# Reading a nanobody interface with a VapC toxin

The target is a VapC family toxin from a type II toxin-antitoxin system of Actinomycetes: MTALVIEASVLVSLWLDLGDSPTISRRLEGTTLHAADHLFVEAVNVLRRRRNTGHLDRAAAETAFAGVTAAPIRRWPFALVSERMRELGPDVSTCDPAYVARAERLRAPLLTRDVKLSRVPGMRCDIEIC

The starting binder is a nanobody: QVQLVESGGGLVQPGGRLRLSCAASGFTGPFNEAQWYRQSPGTERELVAAINMFTGRTDYGDSVKGRFTISRDNAKTTVYLEMNSLKPEDTATYYCSASYFSRRYWGRGTQVTVSS

Modelled complex:
Amino acid sequence: MTALVIEASVLVSLWLDLGDSPTISRRLEGTTLHAADHLFVEAVNVLRRRRNTGHLDRAAAETAFAGVTAAPIRRWPFALVSERMRELGPDVSTCDPAYVARAERLRAPLLTRDVKLSRVPGMRCDIEIC
Amino acid sequence: QVQLVESGGGLVQPGGRLRLSCAASGFTGPFNEAQWYRQSPGTERELVAAINMFTGRTDYGDSVKGRFTISRDNAKTTVYLEMNSLKPEDTATYYCSASYFSRRYWGRGTQVTVSS
Repeated sequence: MTALVIEASVLVSLWLDLGDSPTISRRLEGTTLHAADHLFVEAVNVLRRRRNTGHLDRAAAETAFAGVTAAPIRRWPFALVSERMRELGPDVSTCDPAYVARAERLRAPLLTRDVKLSRVPGMRCDIEIC
Repeated sequence: QVQLVESGGGLVQPGGRLRLSCAASGFTGPFNEAQWYRQSPGTERELVAAINMFTGRTDYGDSVKGRFTISRDNAKTTVYLEMNSLKPEDTATYYCSASYFSRRYWGRGTQVTVSS
């Protein structure tokens, strides 16, 4: 029943079985998944790049496109977090600040693959590394 | 409505074999991972085997590694557990489980009894 914010790389890693997907799956269990407005655009672009670079064959890519876009994830309008995104400046350089701002608004953790985020001062949400 | 239905359990002698099946229905999209768990009375449920439904990558509990094989049939949305070299300590209720992003679904279980 607790809210969890995930970024596109987490969703793609779970679906494609990249990194430690069983640990990701266990962490997601029993949560309500949330993300920034553009989650699926980012996820589809990651999948497209992997297909175009030979890391994902065409048939597997079509299955992944369908599975990712069907994911039961609540997305939030950009306008609701735009001010906080602008405040998050250079300290949030490798993760889209929309996800951080959304997690802060929800008072929910952000699950990310960006280890550097755990050391950024001024964060108003818990950062969890996967 | 999502359902997982196990079958194939029964009574078997030590050293014997069984094949469990789990038929999945009611999903609106493909699930991420399927698992087999088992539980004996008075114990906690333990993971037996898992399979990633996209890649087919498998993982096994230490006590069953080398004896059990998890597999899938995507055409039927069915997951299998081949159990070989069965031992009395494998006696348990076996549960099929599926992970669909943050959601987990359980079957009602099937009994496996390994006894002389």

The site combines helical surfaces around the target's Trp15, Arg26 and Gly67 with loops carrying Asp17, Glu29 and Pro72. All structures and outcomes here come from computation, and none has been tested experimentally.

Numbering runs sequentially along each chain, without an antibody scheme. Every edit is in the binder, whose recognition loops are CDR1, CDR2 and CDR3. Each variant is compared with the working design, the best so far.

## CDR3 and the target's loops

How does changing tyrosine 100 to asparagine and phenylalanine 101 to tyrosine alter recognition of the target?

Prediction: recognition worsens greatly. In CDR3, Tyr100 rests on the target's Pro72, while Phe101 sits among its Leu11, Leu14, Trp15, Ala71 and Pro72. The variant has no reliable placement. Losing one ring or pushing a hydroxyl into this oily patch could be responsible.

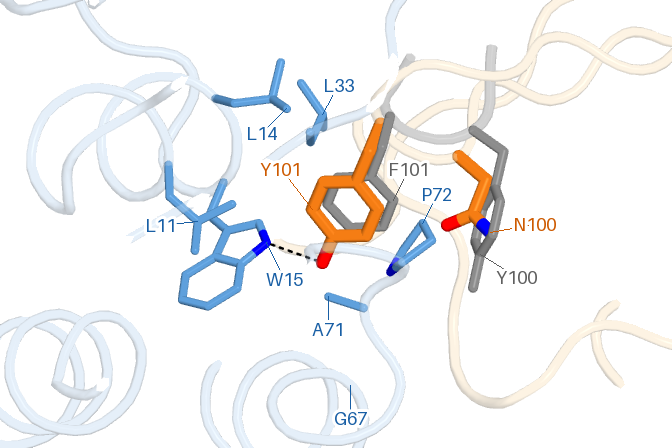
Tyrosine 100 to asparagine and phenylalanine 101 to tyrosine near the target's Trp15 and Pro72, with old side chains gray, new ones orange and target residues blue. Dashes in these pictures mark polar contacts in a single prediction; the text goes by what most predictions agree on, which may be fewer bonds.

Can you say whether arginine 104 to asparagine raises binding?

Prediction: it doesn't; it lowers it sharply. Arg104 in CDR3 lies against the target's Glu29 and forms a salt bridge with it. Short, neutral asparagine cannot supply that charge pairing, which probably explains why the modelled complex becomes uncertain.

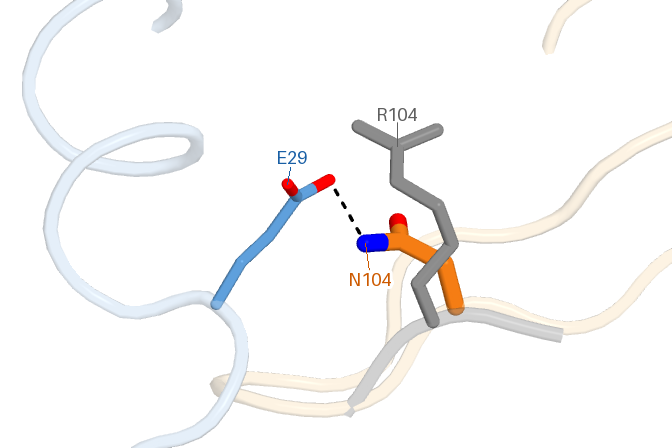
Arginine 104 to asparagine beside the target's Glu29.

Does threonine 55 to arginine, with serine 102 to lysine, strengthen binding?

Prediction: no, binding gets much weaker. Thr55 in CDR2 hydrogen bonds to the target's Asp17. Ser102 touches the target's Leu28 and Leu33 and hydrogen bonds to its backbone at Gly30 and Thr31. No dependable arrangement emerges, perhaps because these close quarters suit long, charged side chains poorly.

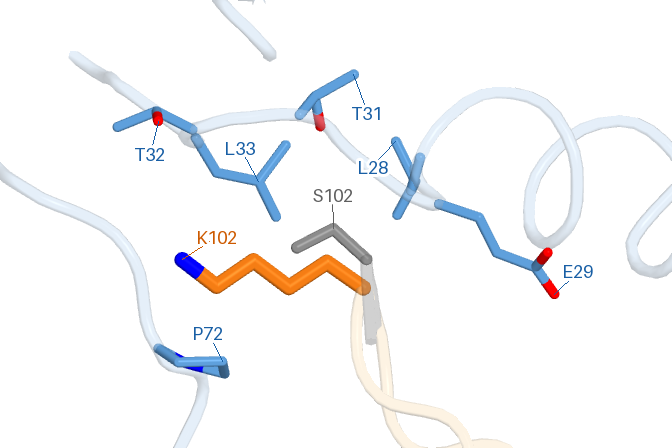
Serine 102 to lysine near the target's Leu28, Thr31 and Leu33.

## Around the target's Trp15, Asp17 and Leu28

Is binding diminished in the variant with proline 30 to isoleucine and asparagine 32 to histidine?

Prediction: no, it is enhanced. In CDR1, Ile30 touches the target's Trp15 as proline does. His32 keeps asparagine's contact with the target's Leu14 but loses Trp15. These contacts do not explain the gain. Both edits enter the working design.

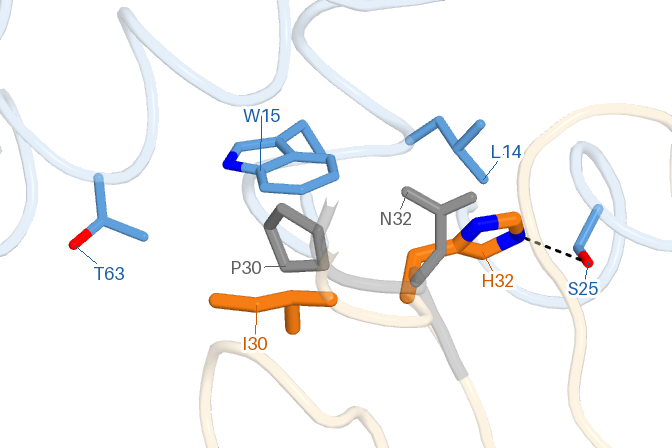
Proline 30 to isoleucine and asparagine 32 to histidine near the target's Leu14 and Trp15.

Good or bad for binding: arginine 57 to lysine with serine 102 to glycine?

Prediction: very bad. Arg57 in CDR2 forms a salt bridge with the target's Asp17, and lysine keeps the charge but lacks arginine's broad hydrogen-bonding tip. Glycine leaves no side chain against the target's Leu28, Thr31 and Leu33. Either loss might explain why the binder finds no convincing position.

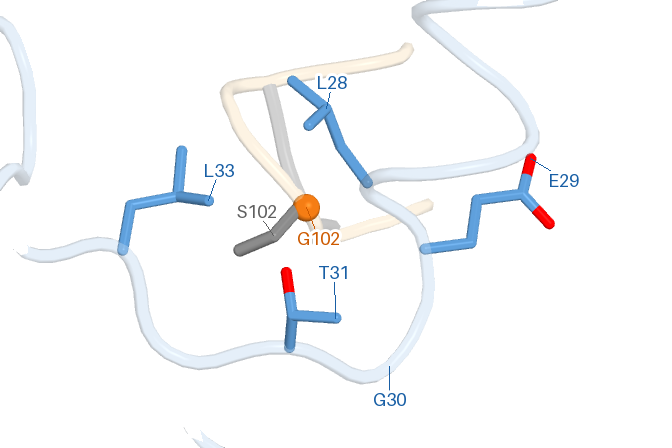
Serine 102 to glycine beside the target's Leu28, Gly30, Thr31 and Leu33.

What happens to recognition with asparagine 52 to proline and serine 102 to tyrosine?

Prediction: it worsens greatly. Asn52 in CDR2 leans on the target's Asp17, and Ser102 nestles against its Gly30 loop. The variant cannot be placed with confidence. Proline may distort CDR2, or tyrosine's rigid ring may crowd the target's loop.

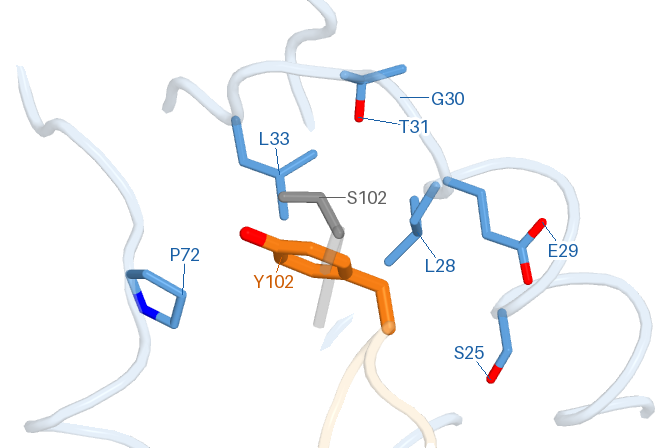
Serine 102 to tyrosine near the target's Leu28, Gly30 and Leu33.

Would you say that phenylalanine 101 to valine, with serine 102 to methionine, raises binding?

Prediction: it does. Of Phe101's broad patch, Val101 retains only the target's Leu11. Met102 gives up the target's Thr31 but keeps Leu28, Leu33 and the backbone bond to Gly30, and reaches Pro72. The binder's Ile30 also gains the target's Ala66 and Gly67, and Tyr100 gains Trp15.

Flexible, nonpolar methionine plausibly uses room that the smaller valine frees, though neither edit is tested alone. Both are carried forward.

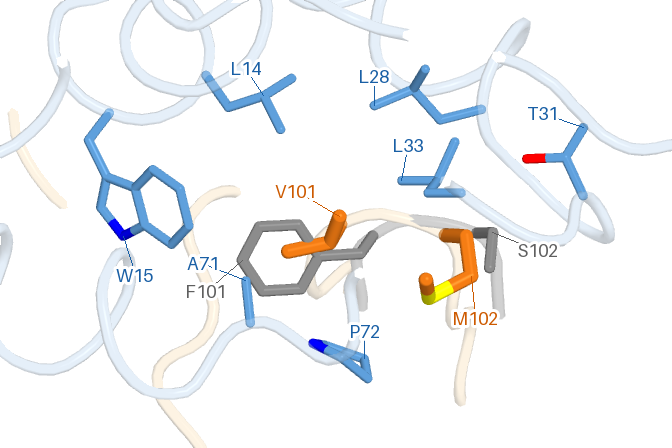
Phenylalanine 101 to valine and serine 102 to methionine among the target's Leu14, Trp15, Leu28, Leu33 and Pro72.

## The target's Gly67 helix and its surroundings

Does arginine 57 to leucine, with tyrosine 100 to glutamate, strengthen binding?

Prediction: no, binding gets far weaker. Tyr100 now lies against the target's Trp15, Gly67 and Pro72 and hydrogen bonds to the backbone of Gly67, Ala70 and Ala71. Glutamate brings charge to this largely nonpolar spot, while leucine cannot pair with the target's Asp17. Both may contribute to the lack of a credible complex.

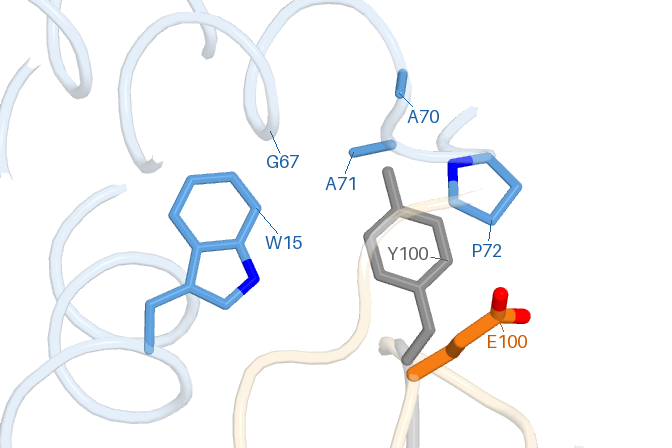
Tyrosine 100 to glutamate near the target's Trp15, Gly67, Ala70, Ala71 and Pro72.

Is binding diminished by phenylalanine 54 to isoleucine with arginine 57 to tyrosine?

Prediction: yes, greatly. At position 54 in CDR2, isoleucine keeps the target's Trp15 and Ala60 and trades Ala64 for Thr63. Tyr57 merely grazes the target's Leu18, and both the salt bridge and Thr55's hydrogen bond to Asp17 disappear. The looser hold on Asp17 is a plausible cause, though the ring at 54 is lost too.

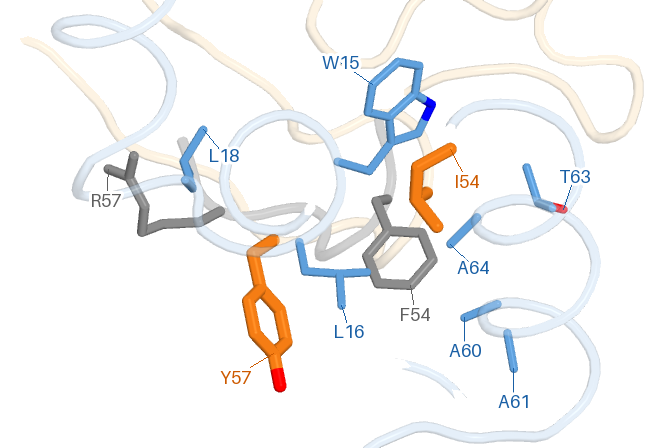
Phenylalanine 54 to isoleucine and arginine 57 to tyrosine near the target's Trp15, Leu18, Ala60 and Ala64.

Good or bad for binding: isoleucine 30 to valine with arginine 104 to aspartate?

Prediction: very bad. Valine shortens the side chain touching the target's Ala66 and Gly67, while aspartate turns the attraction to its Glu29 into likely repulsion. No trustworthy complex results. Since replacing Arg104 alone is already costly, the charge reversal is the stronger suspect.

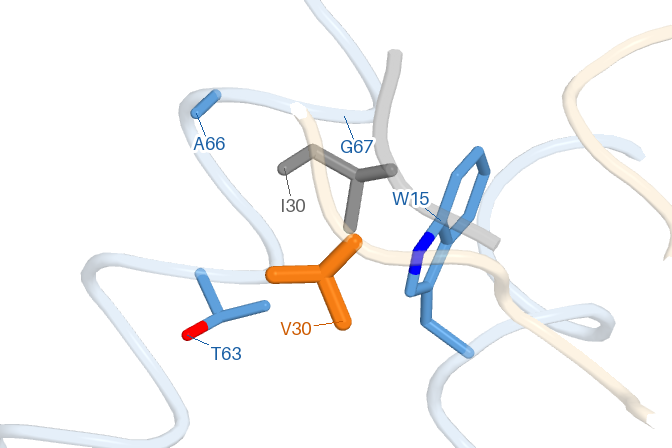
Isoleucine 30 to valine, laid onto the earlier design's pose, near the target's Trp15, Ala66 and Gly67.

How does serine 99 to aspartate, with tyrosine 100 to phenylalanine, alter recognition?

Prediction: recognition worsens markedly. Ser99 in CDR3 hydrogen bonds to the target's Arg26. Despite its complementary charge, Asp99 only brushes the target's Ser25. Phe100 still touches the target's Trp15 and Pro72, but without a hydroxyl the bonds to the target's backbone vanish. Lost hydrogen bonds at either position could explain the drop.

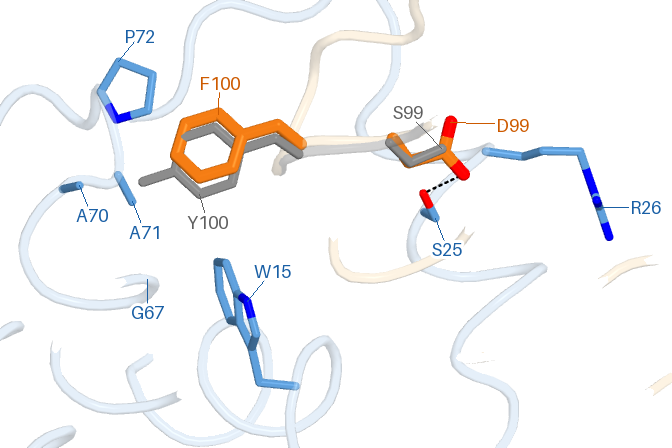
Serine 99 to aspartate and tyrosine 100 to phenylalanine near the target's Ser25, Arg26, Gly67 and Pro72.

Can you tell whether phenylalanine 54 to tryptophan, with tyrosine 100 to leucine, raises binding?

Prediction: it doesn't; it lowers it steeply. Trp54 keeps phenylalanine's contacts and adds the target's Leu16 and Leu56. Leu100, however, touches only the target's Trp15, and the binder's Ile30 slips from Ala66 and Gly67 to Thr63. Losing tyrosine's hydrogen bonds may outweigh the added packing, so tryptophan's own effect stays unknown.

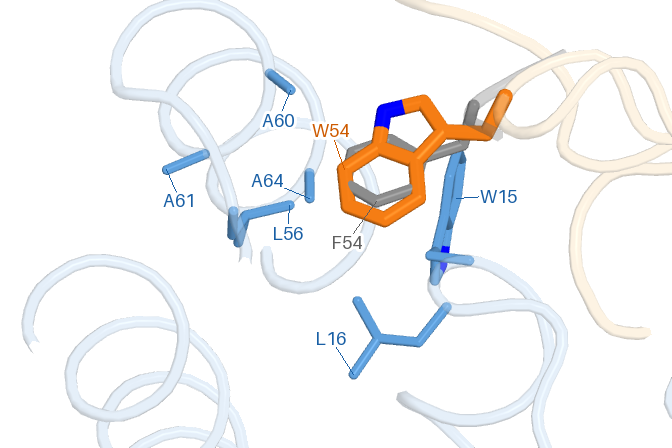
Phenylalanine 54 to tryptophan among the target's Trp15, Leu16, Leu56, Ala60 and Ala64.

## From the target's Asp17 to Glu29

Does asparagine 52 to valine strengthen binding?

Prediction: yes, it strengthens binding. Valine gives up a hydrogen bond to the backbone of the target's Leu14, stays against Asp17 and reaches Pro22. The binder's Glu33 also meets Pro22, Val101 gains Leu14, and Arg57 adds a salt bridge to the target's Asp20, although Thr55 stops packing against Asp17. A compact nonpolar side chain seems to seat CDR2 better. The working design takes this edit.

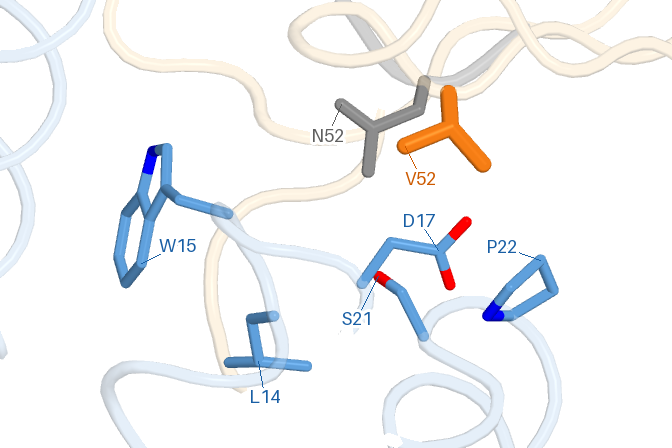
Asparagine 52 to valine near the target's Leu14, Asp17 and Pro22.

Is binding diminished in the arginine 104 to tyrosine variant?

Prediction: yes, severely. Tyrosine still lies against the target's Glu29 and relieves the like-charge proximity to its Arg26, but the salt bridge is gone. Together with the asparagine result, this suggests that the position needs positive charge as well as reach.

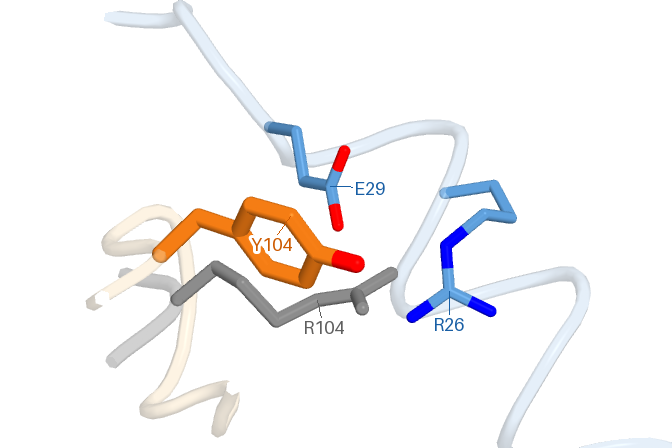
Arginine 104 to tyrosine beside the target's Arg26 and Glu29.

Good or bad for binding: isoleucine 30 to serine with glutamate 33 to lysine?

Prediction: very bad. Ile30 touches the target's Gly67 and bonds through its backbone to Trp15, whereas Ser30 holds no lasting contact. Lys33 in CDR1 abandons glutamate's partners, the target's Pro22 and Arg26, for a salt bridge to Asp17. The binder's Val52 loses Pro22 and Arg57 loses Asp20. The new charge pair apparently cannot repay these losses.

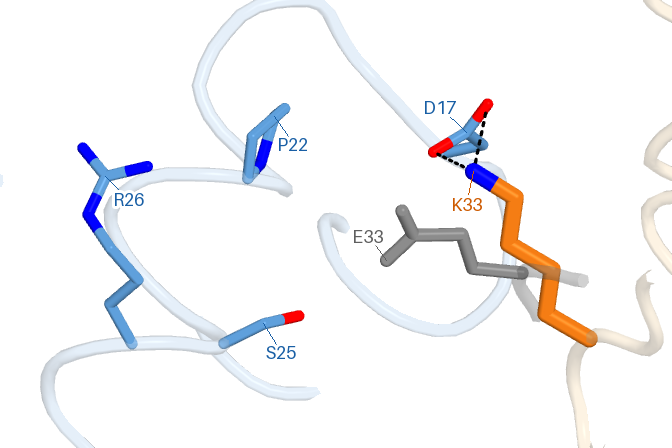
Glutamate 33 to lysine near the target's Asp17, Pro22 and Arg26.

## The whole interface

The best design carries proline 30 to isoleucine, asparagine 32 to histidine, asparagine 52 to valine, phenylalanine 101 to valine and serine 102 to methionine. It is predicted to bind far better than the starting nanobody, with a confidently modelled interface.

Its sequence is: QVQLVESGGGLVQPGGRLRLSCAASGFTGIFHEAQWYRQSPGTERELVAAIVMFTGRTDYGDSVKGRFTISRDNAKTTVYLEMNSLKPEDTATYYCSASYVMRRYWGRGTQVTVSS

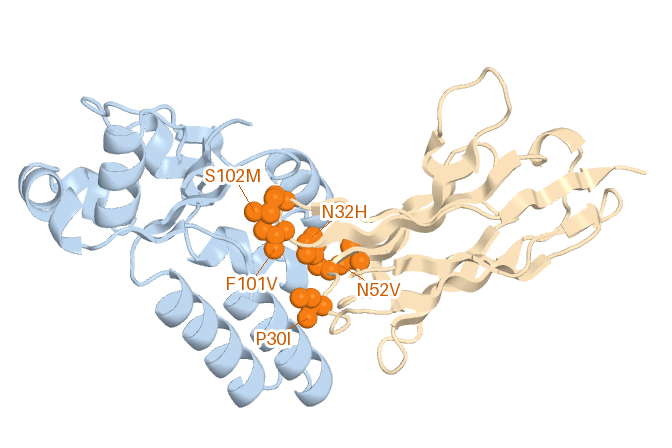
The final complex, with the target pale blue, the binder pale orange and side chains that differ from the start as orange spheres.

The predictions favor a binder that covers the nonpolar surface around the target's Leu14 and Trp15, here with Ile30, His32, Phe54, Tyr100 and Val101. They favor compact valine at 52 against the target's Pro22, and flexible methionine at 102, paired with the smaller residue at 101, against its Leu28, Leu33 and Pro72. Tyrosine at 100 appears to supply both a ring for packing and a hydroxyl for the target's backbone.

Around this core they favor matched polar partners: the binder's Arg104 for Glu29, Arg57 for Asp17 and Asp20, and Glu33 and Ser99 for Arg26. The clearest thing to avoid is removing the positive charge at 104. Replacing Arg57 or Tyr100, shrinking Ile30, reversing the charge at 33, or putting lysine, glycine or tyrosine at 102 also looks unfavorable, though that evidence comes only from paired edits.